Changing a nanobody against RsfS, one residue at a time

Our target is the ribosomal silencing factor RsfS from Pyramidobacter, with this sequence: MNENTHKIQEELVSALLDKRALDVLSMDVGAVTPLADGFIVASGNSDVHMSALVNAVTDCLDRLRADYRVEGAMSSQWTLIDAGDLVIHIFSVKAREFYKVERLWGDVPVQRYESRD

Our starting nanobody, numbered sequentially and not by an antibody scheme, is this: QVQLVETGGGLVQPGGSLRLSCTASGYSISNYVMNWVRQAPGKGLEWLSGINEDGDSTYYVDSVKGRFTISRDNAKNTLYLQMNSLQPDDTAVYFCAREEVSRFGSLMDYWGQGTQVTVSS

In silico complex, binder last:
């Protein structure tokens, strides 16, 4: 992952933590897939909280002039923000359990972040 | 070929019950999240319920929570929807759908042909 992508990833993680995102993870996936260099995973505890997290990410990407596309699962419990080299996954707390998120990325080393009070 | 076939639809009076079945062939449902989706006349698709691979977690939209129960029998390769307390606005074509889930997102990639449920006096 290049230095600029690492910087963007750090800014996105900070924006999510500032909005009190739950269970924030980051992953360097460039060695295991050509589809992206890094992933960020976070959870919201309500529909309003999830919307705030999505907005925090998209506002950050807008400020950085990055191109992105917002996609959602049909259930609306998993939102994906595809920023090319980085992909951000925002789950409800229930969906994180439902999809067993730890199994999805259990073979990739993860960095975990403490929630901000 | 992957195929999903829904059965168990029909005409029922308000307050009645139906049990829908969805039998899969060409793959094992045990490795997939499975879903029920409906489409009322003249309306778009409405996702109703999902069940994860093991069946240990389920999700429902609020409008059916407490009335509908999703279940799976992986040994029979079959998904079920028990529908109780049916009302006229539950009238729709009901589809089962396989959800391909990966670390890169999810997609409902295979759908059945649907089964009609009509709730009318």
């Amino acid at each position: 992952m290049n230095e600029n992508t690492h910087k963007i990833q750090e800014e996105l993680v900070s924006a999510l933590l500032d909005k009190r995102a739950l269970d924030v993870l980051s992953m360097d996936v460039g060695a295991v897939t050509p589809l992206a260099d890094g992933f960020i995973v976070a959870s919201g505890n309500s529909d309003v909280h999830m919307s705030a997290l999505v907005n925090a990410v998209t506002d950050c990407l807008d400020r950085l002039r990055a191109d992105y596309r917002v996609e959602g699962a049909m259930s609306s419990q998993w939102t994906l923000i595809d920023a090319g080299d980085l992909v951000i996954h925002i789950f409800s707390v229930k969906a994180r359990e439902f999809y067993k998120v730890e199994r999805l990325w259990g073979d990739v080393p993860v960095q975990r972040y403490e929630s901000r009070d | 070929q992957v195929q999903l076939v829904e059965t168990g639809g029909g005409l029922v009076q308000p307050g009645g019950s139906l049990r829908l079945s969805c039998t899969a062939s060409g793959y094992s449902i045990s490795n997939y999240v499975m879903n029920w989706v409906r489409q009322a006349p003249g309306k778009g698709l409405e996702w109703l319920s999902g069940i994860n691979e093991d069946g240990d977690s389920t999700y429902y939209v609020d409008s059916v929570k407490g009335r509908f129960t999703i279940s799976r029998d992986n040994a029979k390769n079959t998904l079920y929807l028990q529908m109780n307390s049916l009302q006229p606005d539950d009238t729709a074509v009901y589809f089962c759908a396989r959800e391909e889930v990966s670390r890169f997102g999810s997609l409902m990639d295979y759908w059945g042909q649907g089964t009609q449920v009509t709730v009318s006096s």

Every structure and outcome here is a computed prediction, not a laboratory measurement.

We begin with V33P, in the binder's CDR1, which is predicted to reduce binding sharply compared with the starting design, our reference. The valine rests against the target's F98 and Y99, and with proline there is no reliable placement of the binder. Proline restricts the backbone and removes an amide hydrogen, so it may distort this part of the binding surface. We keep valine.

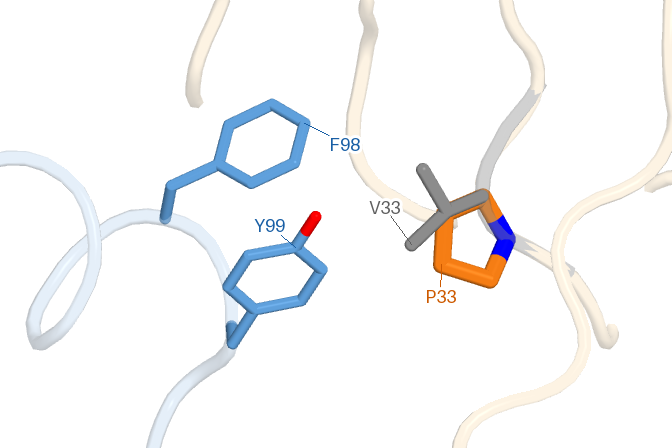
V33P laid onto the earlier design's pose, with the old side chain gray, the new one orange, and target residues F98 and Y99 blue. The close-ups each come from a single predicted structure, whose polar contacts are dashed; the description keeps to bonds found in a majority of the models.

Against the target, the CDR3 mutant E100G is predicted to perform far worse than the reference. The glutamate has no consistent partner on the target, yet without it the complex becomes uncertain. Contacts don't explain this; perhaps glycine leaves the loop too flexible to hold its shape.

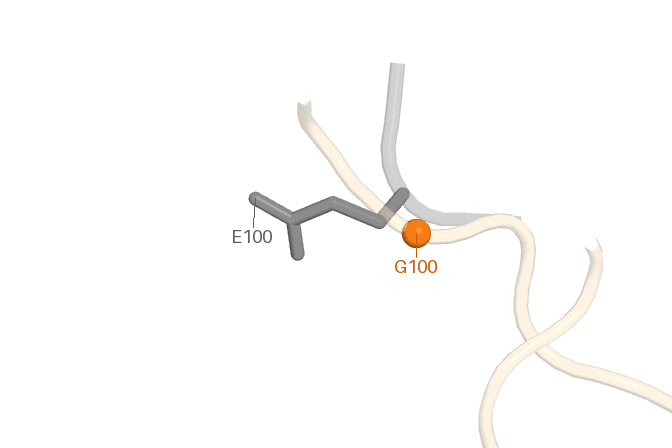
E100G laid onto the earlier design's pose, with no target residue close enough to draw.

The R103G mutant, also in CDR3, is expected to bind about as tightly as the reference. The arginine's packing against target F39 and W105 goes, as does its salt bridge to D107, while the backbone hydrogen bond to target H89 survives. Some framework contacts also fade. Meanwhile, binder F104 picks up target A36, V87 and W105, which may compensate. With no clear gain, arginine stays.

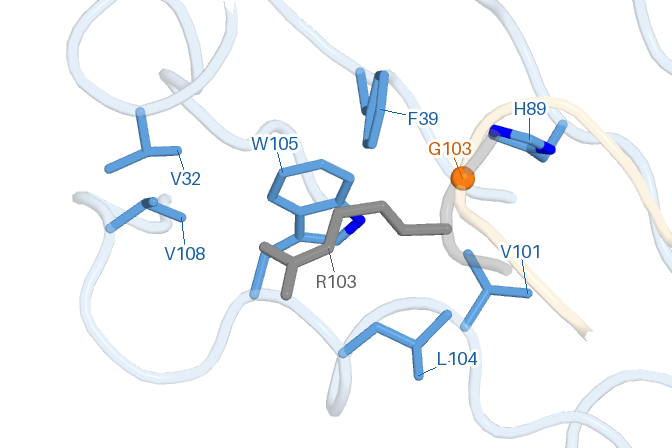
R103G among target residues including F39, H89, L104 and W105.

Here's what D56Q does in CDR2: it leaves predicted affinity about the same. The aspartate forms a salt bridge with target K100, whereas neutral glutamine finds no lasting contact. That charge pair seems to contribute little, as often happens when water competes for the charges. We keep aspartate.

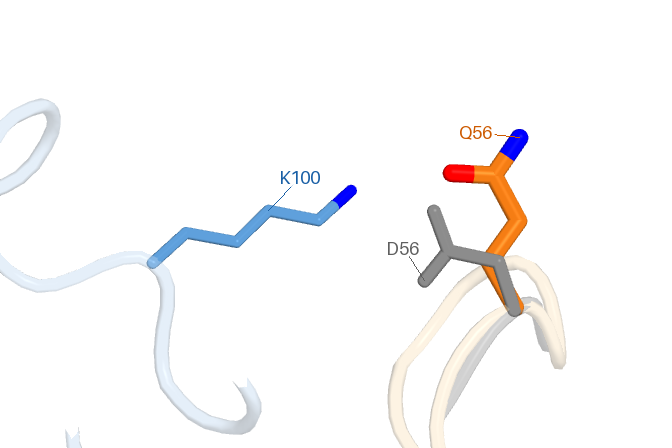
D56Q beside the target's K100.

Binding-wise, the CDR3 mutant S102V is predicted to be badly impaired. The serine only grazes target W78 and L104, and with valine no convincing complex emerges. A branched, nonpolar side chain may disturb the loop's shape, though such light contacts can't settle the cause.

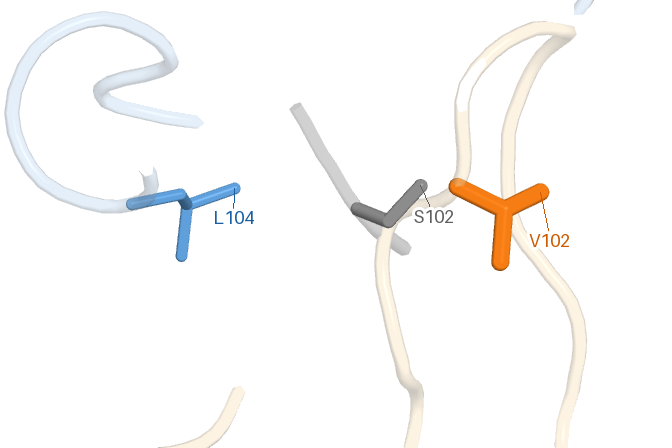
S102V beside the target's L104.

In this binder, the CDR1 change V33I makes little difference to modelled binding. Isoleucine lies against target F98 and Y99 just as valine does. Elsewhere, binder R103 gains target L104, and binder L45 loses target M74. The aromatic patch appears to accept either branched hydrophobic residue, unlike proline, but the extra carbon earns nothing, so valine stays.

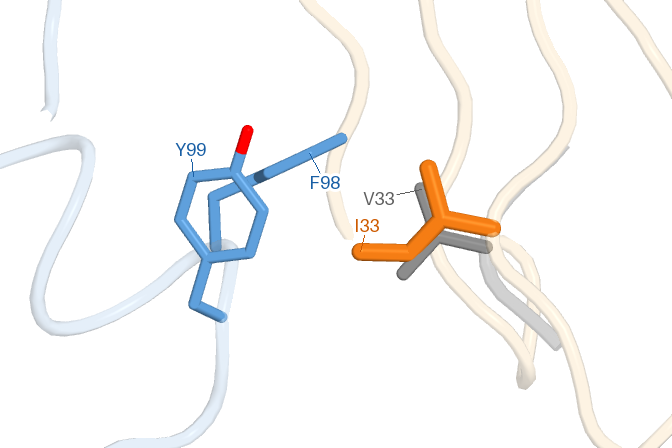
V33I with the target's F98 and Y99.

Against the target, G50K in CDR2 is predicted to fare far worse than the reference. The glycine just brushes target F98, and the lysine mutant has no dependable binding arrangement. A long, charged side chain may simply have nowhere to go beside that ring.

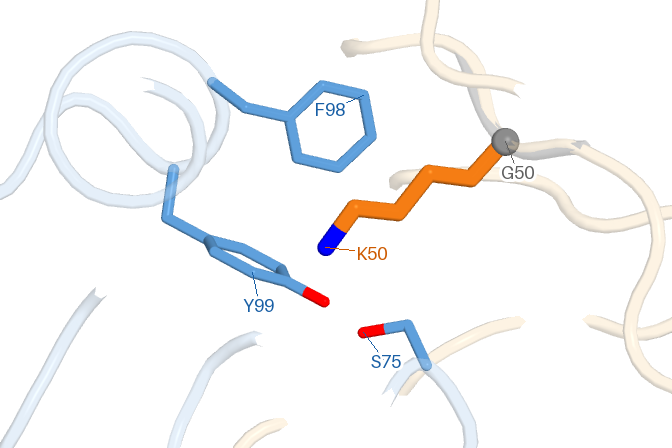
G50K laid onto the earlier design's pose, with target S75, F98 and Y99.

The CDR3 mutant S106L is expected to bind much less tightly than the reference. The small serine sits against target W78; with leucine, the binder can't be placed with confidence. Leucine often suits a tryptophan neighbour, so the likely trouble is lack of room, or loss of the hydroxyl.

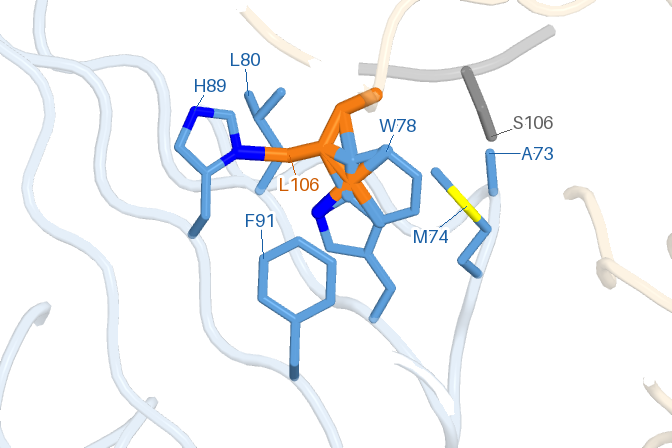
S106L among target residues including M74, W78, L80 and H89.

Here's what G105S does, one position earlier: it lowers predicted affinity steeply. The glycine lightly touches target W78, L80 and H89, and adding even a serine leaves the complex unresolved. The loop may pass too close to the target for a side chain, or need a bend that glycine makes most easily.

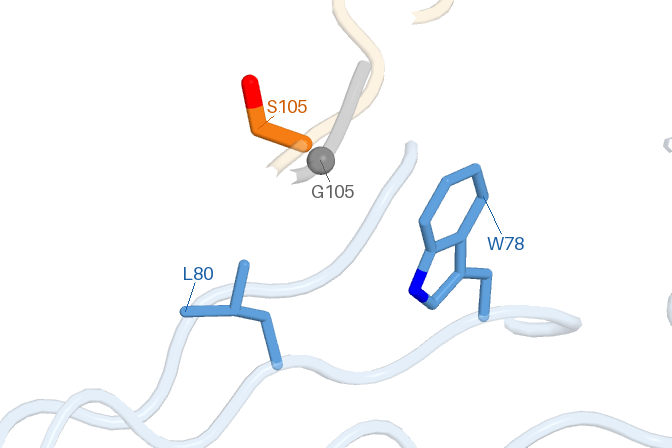
G105S with the target's W78 and L80.

Binding-wise, the CDR2 mutant G50I is impaired in the prediction. Glycine's glancing contact with target F98 again gives way to an uncertain complex. The penalty is milder than with lysine, but since a charged and a hydrophobic residue both lose, size is the likely shared problem. Our reference is still the starting design.

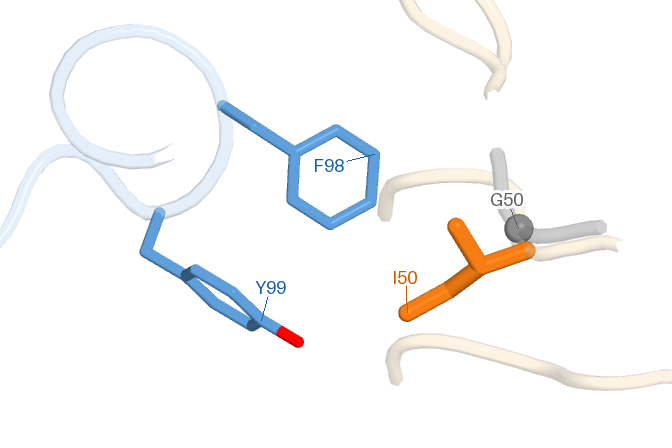
G50I with the target's F98 and Y99.

In this binder, I51L in CDR2 is predicted to boost binding. Both side chains only skim target F98, and the binder's framework residues V37, L45 and W111 actually lose touch with target M74. So the contacts don't account for the gain, although moving the side chain's branch point might let CDR2 settle differently. We carry I51L forward in the new reference.

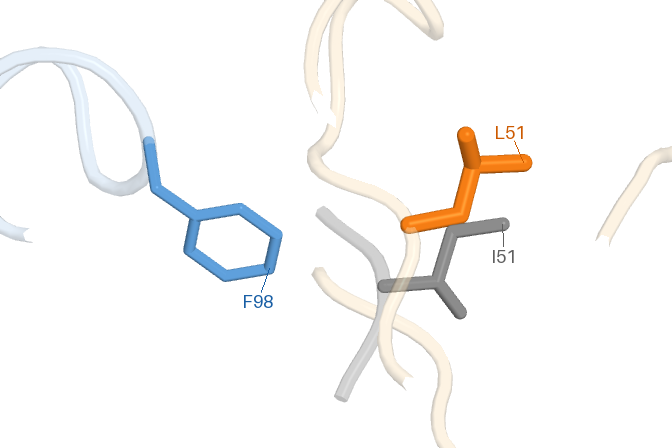
I51L beside the target's F98.

Against the target, adding S57L in CDR2 gives a mutant predicted to outperform that reference. Serine contacts target F98, while leucine keeps F98 and also reaches target E97. A larger nonpolar side chain can cover more of an aromatic ring and lie along a glutamate's carbon chain, which plausibly explains the gain. The reference now carries I51L and S57L.

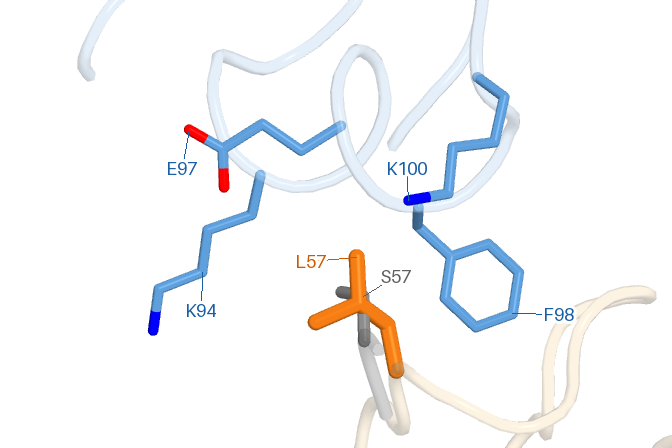
S57L with the target's K94, E97, F98 and K100.

The CDR3 mutant E99D is expected to bind far less tightly than the reference. The glutamate both leans on target Y99 and hydrogen bonds to it, and with aspartate there is no trustworthy pose. The charge is the same but the side chain is one carbon shorter, which suggests that reach is what matters.

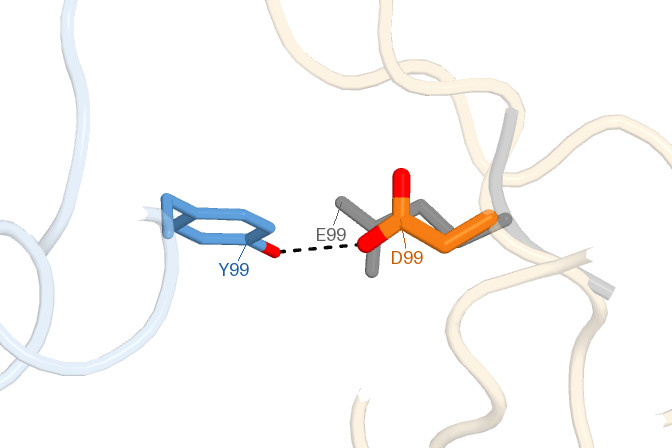
E99D beside the target's Y99.

Here's what R103G does when made in the current reference: it lowers predicted affinity. Glycine again keeps the backbone bond to target H89 and gives up target F39, W105 and D107. This time it also loses a hydrogen bond to the backbone of target L104, and binder F104 gains nothing in return. Binder Y59 and S106 lose target Q77 and W78 respectively, and a new salt bridge from binder D54 to target K100 apparently can't cover the cost. A change that is neutral in one background can hurt in another.

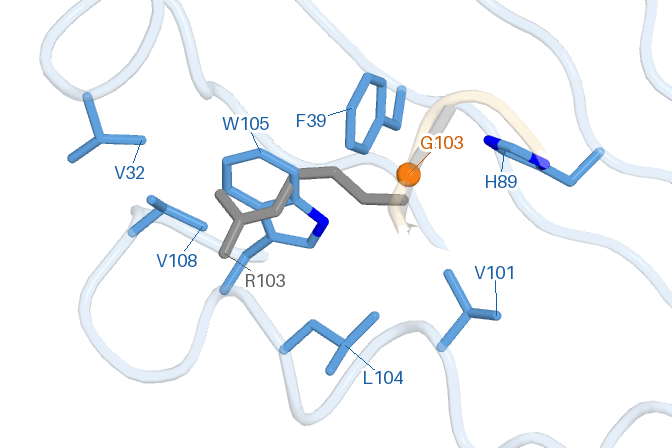
R103G with target residues including V32, F39, H89, L104 and W105.

Binding-wise, the CDR3 mutant S106F is computed to be severely impaired. Phenylalanine keeps serine's contact with target W78 and adds target A73, so the contacts alone don't explain the loss. Taken with the leucine result, it suggests that bulky hydrophobic residues fit poorly here, even when they touch more of the target.

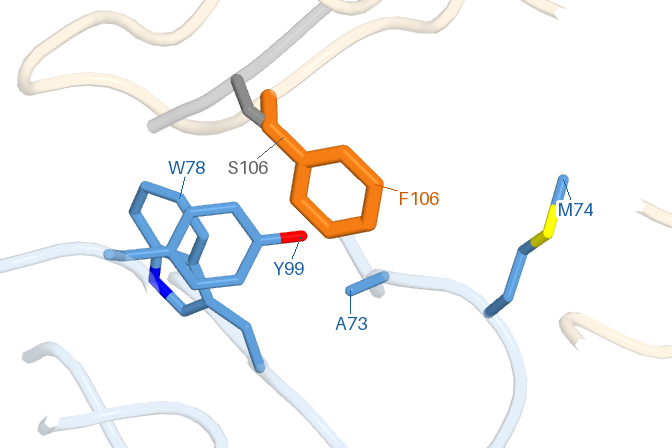
S106F with the target's A73, M74, W78 and Y99.

In this binder, M108V, late in CDR3, reduces predicted binding. Valine still meets target M74, as methionine does, but the rest of the loop shifts. Binder R103 loses target F39 and trades its backbone hydrogen bond with target H89 for one with W105, while binder F104 gains target T33. The shorter side chain may seat the loop less well.

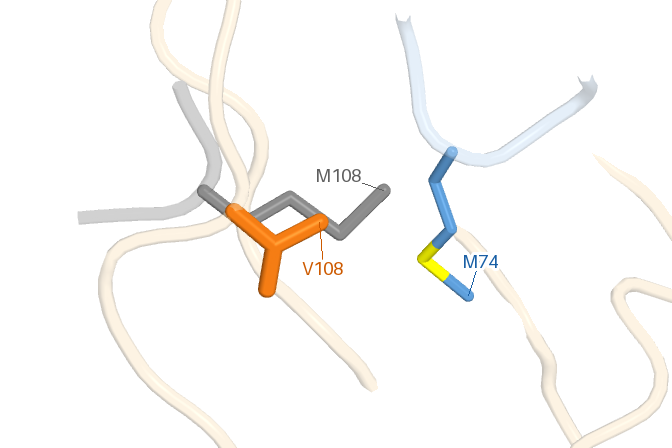
M108V beside the target's M74.

Against the target, the CDR2 mutant Y59F is predicted to do better than the reference. Tyrosine lies against target Q77, K94 and F98; phenylalanine keeps them all and adds A95. Without the hydroxyl, the ring may nestle closer to that alanine, with no polar group to strip of water. Y59F joins I51L and S57L in the reference.

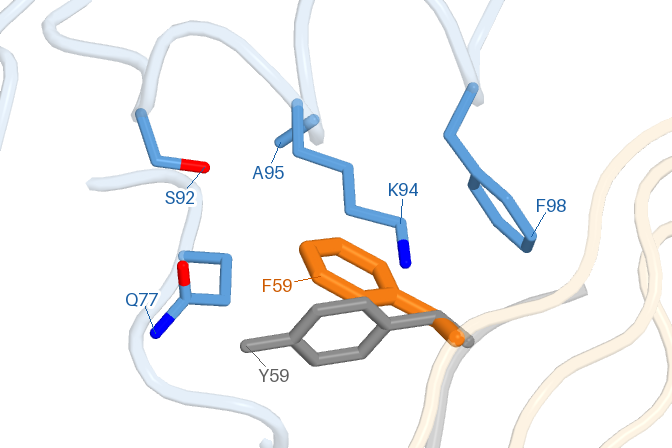
Y59F with the target's Q77, S92, K94, A95 and F98.

The CDR3 mutant M108I is expected to bind about as tightly as the reference. The contact with target M74 persists, binder R103 loses its backbone bond to target H89, and binder F104 exchanges target V87 for T33. Valine also loses that bond, so its loss alone can't explain valine's penalty. Isoleucine may better match methionine's bulk, though the two mutants have different backgrounds. We keep methionine.

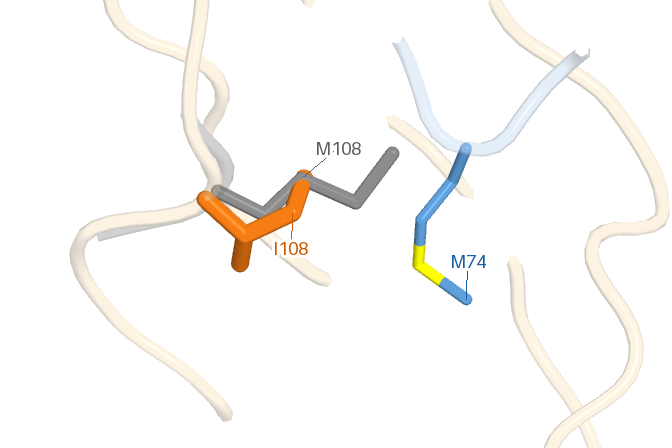
M108I beside the target's M74.

The best design overall therefore carries I51L, S57L and Y59F. It is predicted to bind far better than the start, with moderate confidence in the modelled interface, and this is its sequence: QVQLVETGGGLVQPGGSLRLSCTASGYSISNYVMNWVRQAPGKGLEWLSGLNEDGDLTFYVDSVKGRFTISRDNAKNTLYLQMNSLQPDDTAVYFCAREEVSRFGSLMDYWGQGTQVTVSS

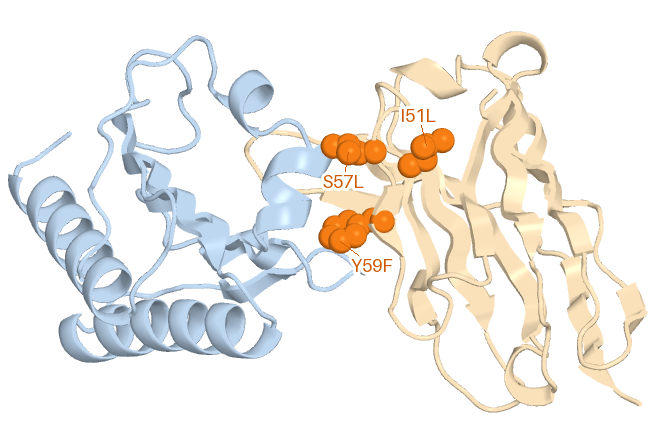
The whole final complex, with the target pale blue, the binder pale orange, and the side chains that differ from the start as orange spheres.

So what does this target want from a binder? Along the target's helical patch at K94, A95, E97 and F98, the predictions favor nonpolar side chains from CDR2: leucine at binder position 57 and phenylalanine at 59. They also favor leucine at 51, for reasons the contacts leave open. Facing target F98 and Y99, binder position 33 takes valine or isoleucine, and binder position 99 appears to need glutamate's full length to reach the tyrosine.

Elsewhere in CDR3, the predictions favor arginine at binder position 103 in the improved background, where it spans target F39, L104, W105 and D107. Binder F104 covers the target's hydrophobic L35, A36, F39 and V87, though no mutant tests it. Against target M74, binder position 108 does well with methionine or isoleucine and less well with valine. The salt bridge from binder D56 seems dispensable.

What the predictions disfavor most consistently is added bulk at the binder's small residues G50, S102, G105 and S106. They also argue against proline at 33 and glycine at 100. The favored binder keeps those small residues small, preserves its CDR3, and offers more nonpolar surface around the target's F98.